A protein-tyrosine-phosphatase from Candidatus Prometheoarchaeum syntrophicum presents a surface of mixed character. Helices offer greasy side chains interspersed with arginines, while neighbouring strands and loops bring aromatic rings, acidic groups and exposed backbone. A binder here has to cover the nonpolar patches and also give the charged and polar groups suitable partners. The binder is a nanobody, a single antibody domain that makes most of its contacts through three loops, CDR1 to CDR3. All structures and binding effects described here are computed by a model; none has been measured.

Both chains are numbered sequentially from their first residue.

Target sequence: MGITMNRLKNAMDIGIVCIDNTKLSPVAAVLFRSYALQSNIPKVRDIQFYDAGYKRGGEVANSAKGFLQTQGFGTTYMLESRRIDKQWIKSKDIILTMDKFIKRDIIYDYPLVHQDLKEKVFTLTEIAGIQEKIRDPGENYEEDLDSVFLLIDKCCKKIIKKLEQAN

Starting nanobody: QVQLVETGGGLVQAGGSLRLSCAASGNIYRIFLMGWFRQAPGKQRELVAAILGFYGTGYADSVKGRFTISRDNTKGSVYLQMNSLKPEDTAVYYCAAYVLQHGRKLKTYWGRGTQVTVSS

This is the structural model for those sequences.
């Protein structure tokens, strides 16, 4: 049911999945990389984060870039959307999804090793220990994404702390 | 594809100041983060200060309030102003750039390092 301490201790390649990789997972990846690189624990500084979408989108949305810029990040390094596939899933030690529906769909649609997927696919809030739900608009316009981005930021901080504690 | 050139190290008495400079060249548009690390003999390399894009900064607890990282966006230079130096700050200081590759993996580029020695 929950993630094991051994998986947290050994994780080096962490996937992050939202609907189309134009809004939520790009922001999460930037935040994760930032917090991981500032860790005092060398192994945590080496963890790699790979954002992707359940579906292919296009370029990173202006709402995501705008939020990151208000947080002090440049955005010139950001890449256009990437879709998950079997090889991408196999290569990740942990996969973090924005909501339970993406989690369910990955486990159901990629059943190569069904037991193994359940051991490594979790929602972001589940791992962070946060009750609030992340709502992913996908392709739809959404007026108040800043509150969603702030919730993601809270989750990223808590998850990095868990990764530090496991080491 | 990124080259880093450090300047500004040296010998200084406790309580003194130094300013380190790092110039980045090459494929710099993919730089995610730049920062300063230090390594004292027999210890692991540790983060000192980091700058994210244009405005964000991060500092190790041991240097907060004494060190300031800054960036000249027009020249791609990053600076570390080190004030109120202590003997414990003695180390080789390395400039680092973290570059996001097309596969979303970060690759680290390092400068050669510059020695900072703080005498009592």
């Amino acid at each position: 049911m929950g993630i094991t301490m051994n998986r947290l201790k050994n994780a080096m390649d962490i996937g992050i999945v939202c609907i189309d990789n134009t809004k939520l997972s790009p922001v999460a990846a930037v935040l994760f990389r930032s917090y991981a690189l500032q860790s005092n624990i060398p192994k945590v500084r080496d963890i790699q984060f790979y954002d992707a979408g359940y579906k292919r989108g296009g370029e990173v949305a202006n709402s995501a870039k705008g939020f990151l810029q208000t947080q002090g990040f440049g955005t010139t390094y950001m890449l256009e959307s990437r879709r998950i596939d079997k090889q991408w899933i196999k290569s990740k030690d942990i996969i973090l999804t924005m909501d339970k529906f993406i989690k369910r769909d990955i486990i159901y649609d990629y059943p190569l090793v069904h037991q193994d997927l359940k051991e490594k696919v979790f929602t972001l809030t589940e791992i962070a220990g946060i009750q609030e739900k992340i709502r992913d608009p996908g392709e739809n316009y959404e007026e108040d994404l800043d509150s969603v981005f702030l919730l993601i930021d809270k989750c990223c901080k808590k998850i990095i702390k868990k990764l530090e504690q496991a080491n | 594809q990124v080259q880093l050139v450090e300047t500004g190290g040296g010998l200084v008495q406790a309580g003194g100041s130094l300013r380190l400079s790092c110039a980045a060249s090459g494929n710099i548009y993919r730089i995610f983060l730049m920062g300063w690390f230090r390594q004292a003999p027999g210890k692991q390399r540790e983060l000192v200060a980091a700058i994210l894009g244009f405005y964000g900064t991060g500092y190790a607890d041991s240097v907060k309030g004494r060190f300031t990282i800054s960036r000249d966006n027009t020249k791609g230079s990053v600076y570390l102003q080190m004030n109120s130096l202590k003997p414990e700050d003695t180390a080789v200081y390395y400039c680092a750039a973290y570059v996001l590759q097309h596969g979303r993996k970060l690759k680290t580029y390092w400068g050669r390092g510059t020695q900072v020695t703080v005498s009592s």

In the starting model, the binder's F32 in CDR1 lies against the target's V30, R33, S34, L37 and Y77. In CDR3, the binder's L100 touches R33 and Y77, and its R104 forms a salt bridge with the target's D51 plus hydrogen bonds to N21 and to the backbone of D51 and E80. This design is the first template.

## Mutant 1: F32→E and G56→A

This double mutant is predicted to bind much worse than the template, which stays in place. In CDR1, F32 spans five target residues, but E32 keeps only Y77. In CDR2, G56 has no lasting contact and A56 just grazes Q71. R104 also loses its contacts with Y50 and the backbone of D51. A likely reason is that a charged acid suits this largely nonpolar pocket poorly, though the pair is not separated here.

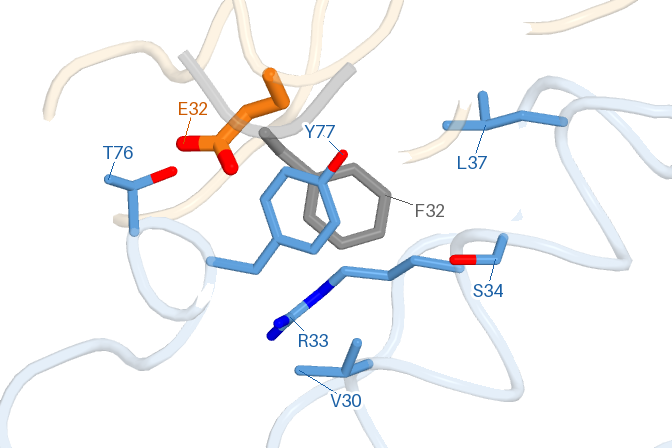
The F32→E substitution, with the old side chain in gray, the new one in orange and target residues, including V30, L37 and Y77, in blue. Here and below, any dashes link polar atoms that lie close in one sampled model; some don't hold up in repeat predictions, and the text doesn't count them.

## Mutant 2: Y29→S and F54→N

The model scores this double mutant above the template, so both substitutions are carried forward. The backbone of CDR1 residue 29 hydrogen-bonds to T76 before and after, which suggests that the tyrosine ring is not essential. In CDR2, F54 only brushes G72, and N54 makes no steady contact. Nearby, T57 gains a hydrogen bond to Q38. The two substitutions arrive together, so neither can be credited alone.

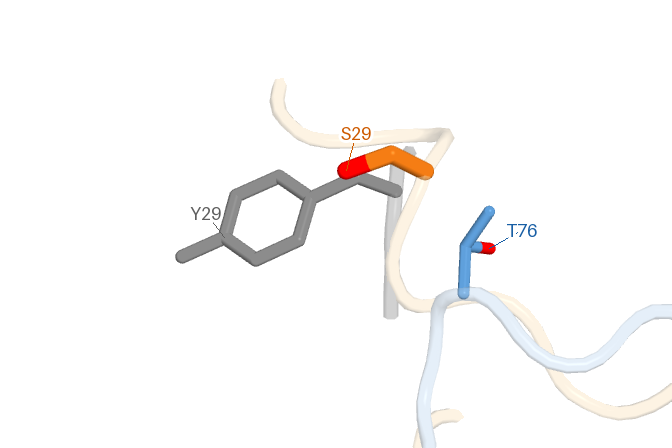
The Y29→S substitution beside T76 of the target.

## Mutant 3: R104→N

This mutant is predicted to bind worse, and the template is kept. The CDR3 arginine bridges to D51, hydrogen-bonds to N21 and reaches the backbone of D51 and E80. N104 keeps its own backbone hydrogen bond to R33 and a side-chain bond to the backbone of E80, but the salt bridge is gone. Asparagine is shorter and uncharged, which probably accounts for much of the loss.

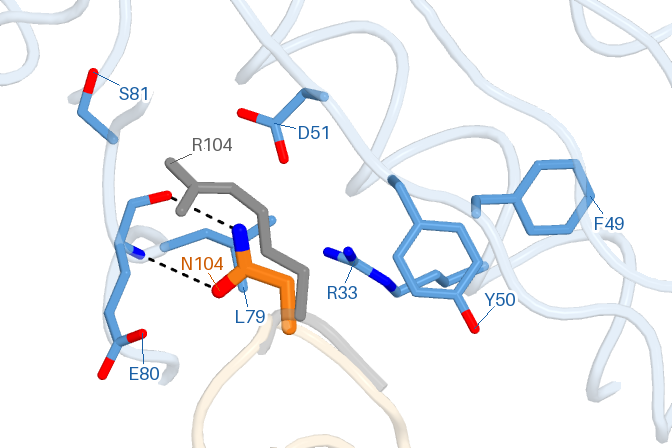
The R104→N substitution near D51, L79 and E80 of the target.

## Mutant 4: L33→R and T57→D

Predicted binding is about unchanged, and the template stays. In CDR1, L33 only skims L37, whereas R33 of the binder hydrogen-bonds to S34 and its backbone. In CDR2, D57 gives up T57's hydrogen bond to Q38. One reading is that new polar contacts offset lost ones, but the pair cannot show what each substitution does separately.

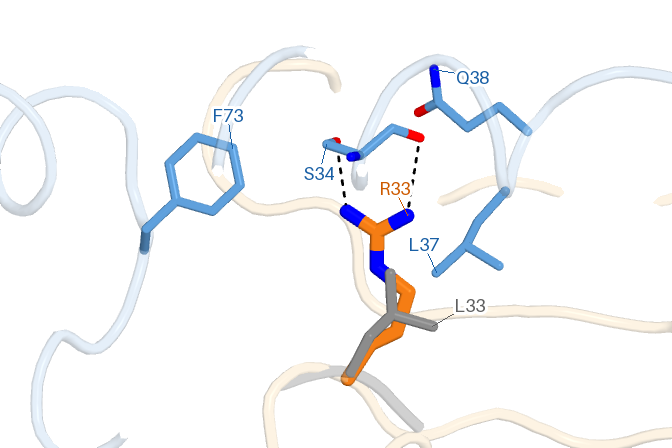
The L33→R substitution near S34, L37 and Q38 of the target.

## Mutant 5: L100→V

By the model, this mutant is far less likely to bind, and it is not adopted. L100, in CDR3, rests on R33, Y77 and L79; V100 reaches only Y77. Elsewhere, K105 gains contact with Y50 while R104 loses it. Valine is still nonpolar but smaller, so lost reach is the probable cause.

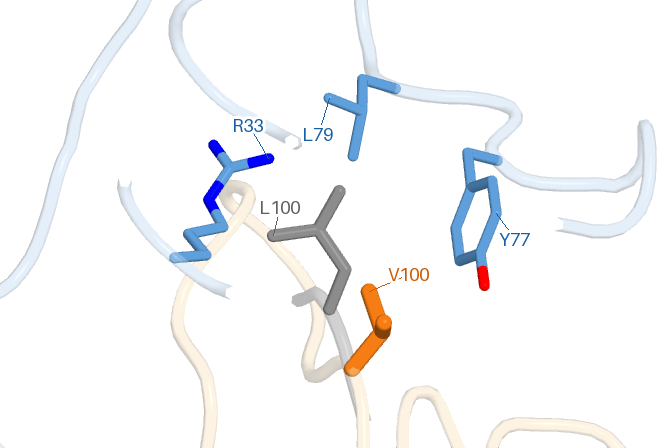
The L100→V substitution near R33, Y77 and L79 of the target.

## Mutant 6: R30→V and L52→Y

The double mutant scores far below the template, which is retained. In CDR1, R30 grazes Y77 and L79, while V30 of the binder grazes Y77 alone. In CDR2, Y52 still sits on F73, as L52 did. The losses lie elsewhere: F32 leaves S34, T57 drops its bond to Q38 and R104 leaves Y50. The direct contacts do not explain so large a fall, nor which substitution causes it.

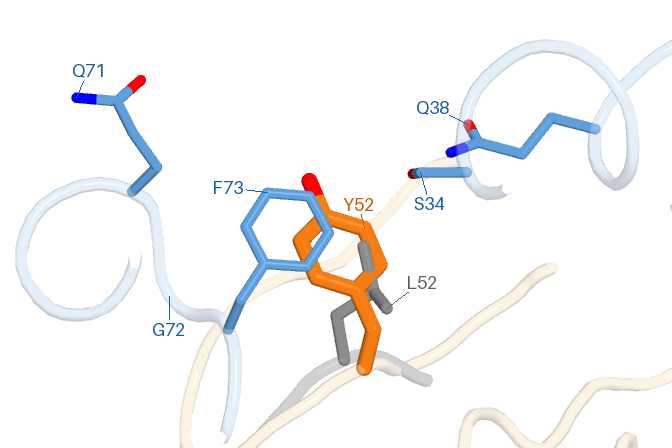
The L52→Y substitution near Q38, G72 and F73 of the target.

## Mutant 7: R104→H

Predicted binding is greatly reduced, and the template remains. H104 still hydrogen-bonds to D51 and to the backbone of D51 and E80, but it loses N21, Y50, L79 and the salt bridge. Histidine is shorter than arginine and usually carries little positive charge, so it is probably a weak substitute beside an acid. L100 also loses R33, and L106 loses L37.

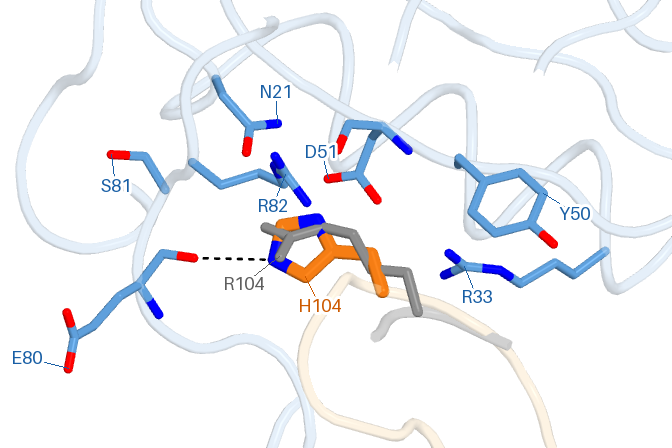
The R104→H substitution near N21, D51 and E80 of the target.

## Mutant 8: F32→E and R104→S

This pairing is predicted to weaken binding severely, and neither substitution is kept. The model cannot place E32 or S104 reliably, so there are no new contacts to interpret. What the template had at these positions is clear: a broad nonpolar contact in CDR1 and a charged anchor in CDR3. Replacing a ring with an acid and an arginine with a small neutral residue plausibly undermines both, in shares that remain unknown.

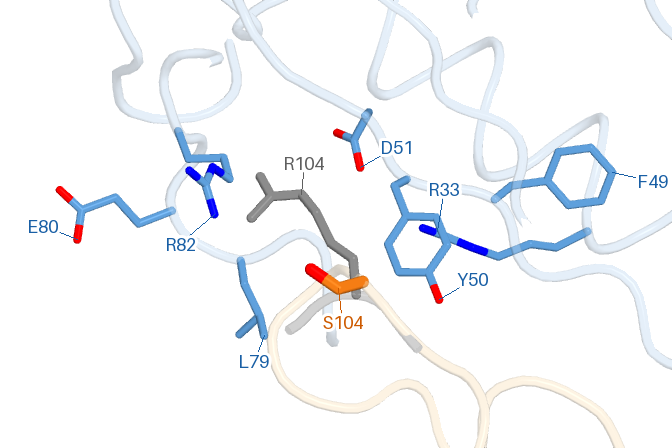
The R104→S substitution near Y50, D51 and E80 of the target.

## Mutant 9: T57→D and Y98→K

The model ranks this double mutant far below the template, which does not change. D57 again loses the hydrogen bond to Q38. In CDR3, K98 still touches L37, as Y98 did, but L100 loses R33 and L106 loses L37. A charged lysine is a less natural partner for leucine than an aromatic ring, which may contribute. The two effects are not isolated.

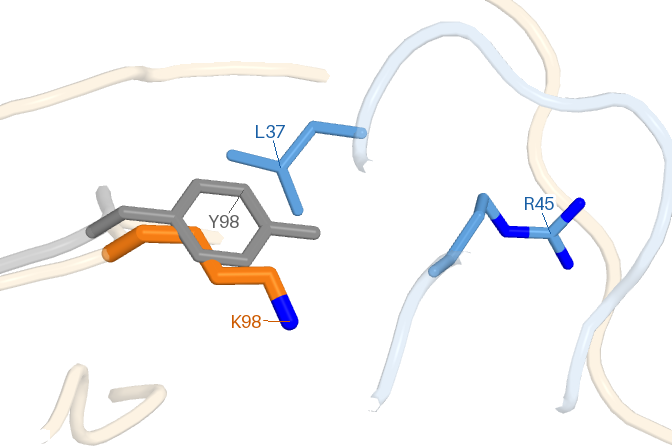
The Y98→K substitution near L37 and R45 of the target.

## Mutant 10: L100→S

This mutant is predicted to bind much worse, so L100 stays. Serine is small and polar, and it holds none of the leucine's contacts with R33, Y77 and L79. The backbone bond from S29 to T76 and the bond from T57 to Q38 also disappear. The likely reason is the loss of nonpolar bulk, which also fits the valine variant.

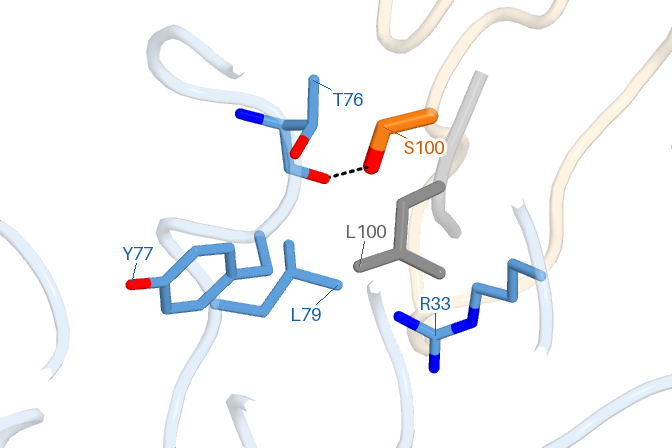
The L100→S substitution near R33, Y77 and L79 of the target.

## Mutant 11: G53→P

The substitution is predicted to strengthen binding, and P53 joins the template. G53, in CDR2, merely grazes G72, while P53 rests on F73 and Y77. The backbone of I31 gains a hydrogen bond to Y77, although T57 loses its bond to Q38 and L52 leaves F73. Proline's nonpolar ring probably suits the two aromatic neighbours better than glycine, which has no side chain to offer.

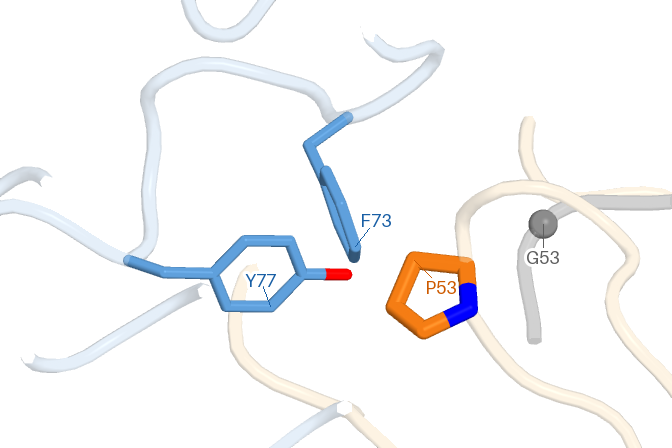
The G53→P substitution near F73 and Y77, with the old binder laid onto the new pose.

## Mutant 12: L106→I

Predicted binding is reduced, and the template keeps its leucine. Yet this CDR3 residue still touches R33, still makes its backbone hydrogen bond to Q48 and even adds L37. The contacts therefore do not explain the result. Isoleucine matches leucine in size and greasiness but branches differently, so a subtle difference in fit is possible.

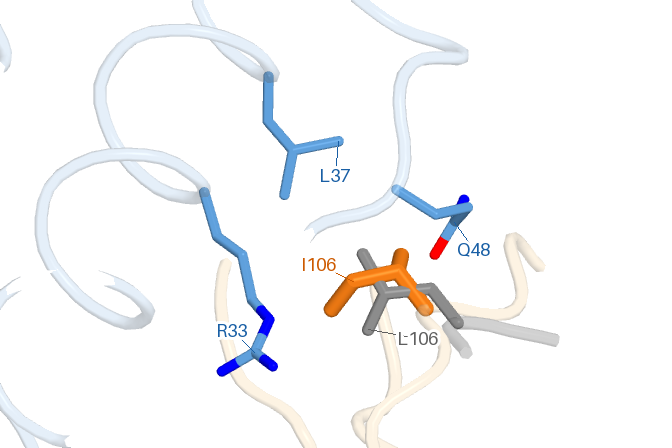
The L106→I substitution near R33, L37 and Q48 of the target.

## Mutant 13: Q101→E

This mutant scores far below the template and is set aside. Q101, in CDR3, only skims L79, and E101 makes no lasting contact. Around it, L100 loses L79 and R104 loses Y50. The substitution adds a negative charge, but the contacts do not show why the predicted penalty is so large.

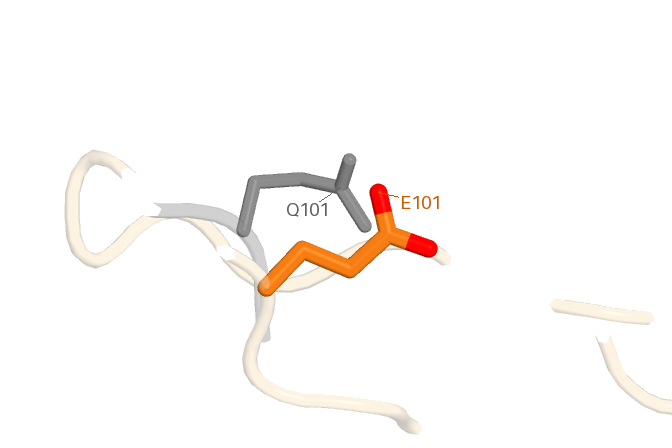
The Q101→E substitution, with no target residue close enough to be drawn.

## Mutant 14: I31→A and F32→L

The double mutant is, by the model, far less likely to bind, and the template stands. In it, the backbone of I31 hydrogen-bonds to Y77, and F32 covers V30, R33, S34, L37, F73 and Y77. Neither replacement is placed with confidence. Leucine is nonpolar but lacks the aromatic ring, which may matter at position 32; the part played by A31 is unresolved.

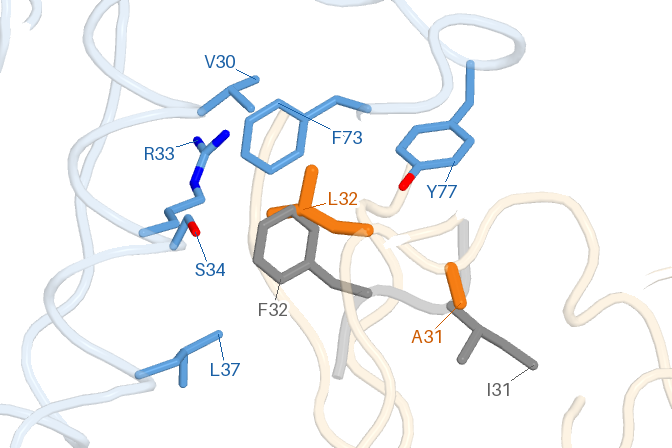
The I31→A and F32→L substitutions near V30, L37, F73 and Y77 of the target.

## Mutant 15: I31→R and R104→H

Predicted binding falls a long way, and nothing is carried forward. The model finds no dependable position for R31 or H104, so the new contacts are unknown. Losing the arginine's full charge beside D51 is a reasonable partial explanation, consistent with the earlier histidine mutant, but R31 may also contribute.

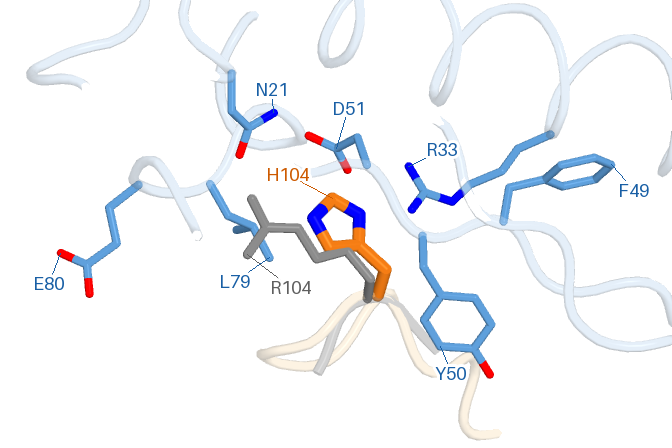
The R104→H substitution near N21, D51 and E80, with the variant laid onto the earlier design's pose.

## Mutant 16: R104→N

On the template that now carries P53, this substitution is predicted to bind far worse, and it is rejected. N104 retains a hydrogen bond to D51 but loses the salt bridge, N21, R33 and the backbone of E80. H102 gains contact with E80, evidently without compensating. As before, a short neutral side chain seems unable to replace arginine.

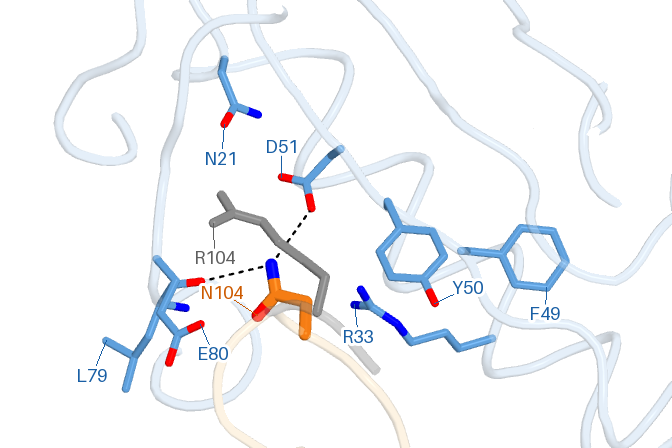
The R104→N substitution near N21, R33, D51 and E80 of the target.

## Mutant 17: G56→V

This mutant is predicted to bind better than the template, and V56 is carried forward. The contacts say little about why: G56, in CDR2, has no steady partner, and V56 only grazes Q38. Valine adds a modest nonpolar side chain, but the source of the predicted gain remains open.

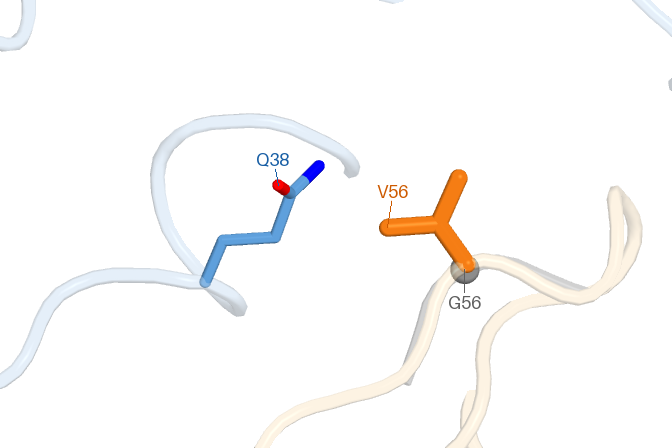
The G56→V substitution near Q38 of the target.

## Mutant 18: R104→M

The model puts this mutant far below the template, which keeps its arginine. M104 retains the backbone hydrogen bond to R33 and touches E80, but the salt bridge and all the side-chain hydrogen bonds are gone. Methionine is long yet uncharged, so length alone is probably not enough here.

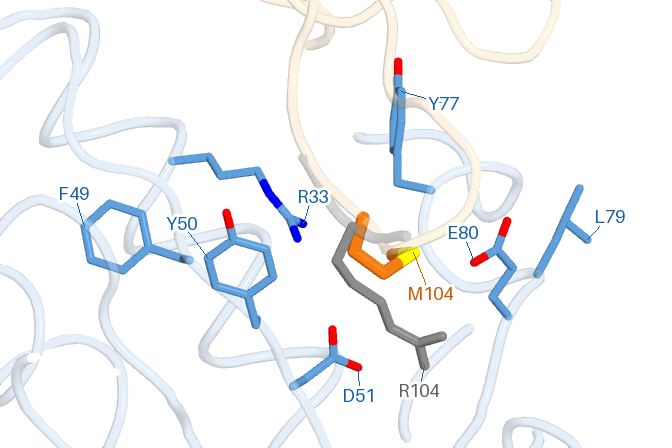
The R104→M substitution near D51, L79 and E80 of the target.

## The best design and what the site wants

The best design is the template carrying Y29→S, F54→N, G53→P and G56→V. It is predicted to bind far better than the starting nanobody.

Best design: QVQLVETGGGLVQAGGSLRLSCAASGNISRIFLMGWFRQAPGKQRELVAAILPNYVTGYADSVKGRFTISRDNTKGSVYLQMNSLKPEDTAVYYCAAYVLQHGRKLKTYWGRGTQVTVSS

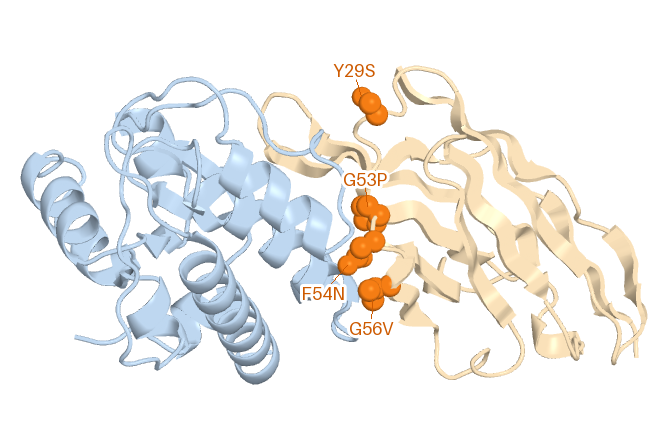
The whole complex, with the target in pale blue, the binder in pale orange and the side chains that differ from the start as orange spheres.

The predictions favor a binder that joins a nonpolar core to one charged anchor. In CDR3, position 104 calls for arginine: asparagine, histidine and methionine each lower predicted binding on their own, and serine appears only in a poor double mutant. All lack arginine's full charge beside D51. Position 100 favors leucine, since both smaller replacements fare much worse. Position 106 also prefers leucine, to a lesser degree and for reasons the contacts leave unclear.

In CDR1, position 32 appears to want phenylalanine against V30, L37, F73 and Y77. Glutamate and leucine both accompany poor predictions there, but always alongside another substitution. Position 33 seems more tolerant, with the same caution.

CDR2 offers room for improvement. Proline at 53 and valine at 56 each help in the model, while serine at 29, in CDR1, and asparagine at 54 help as a pair. The predictions advise against trimming L100, neutralizing R104 or adding an acid at 101, and they give reason to be wary of an acid at 32 or a lysine at 98.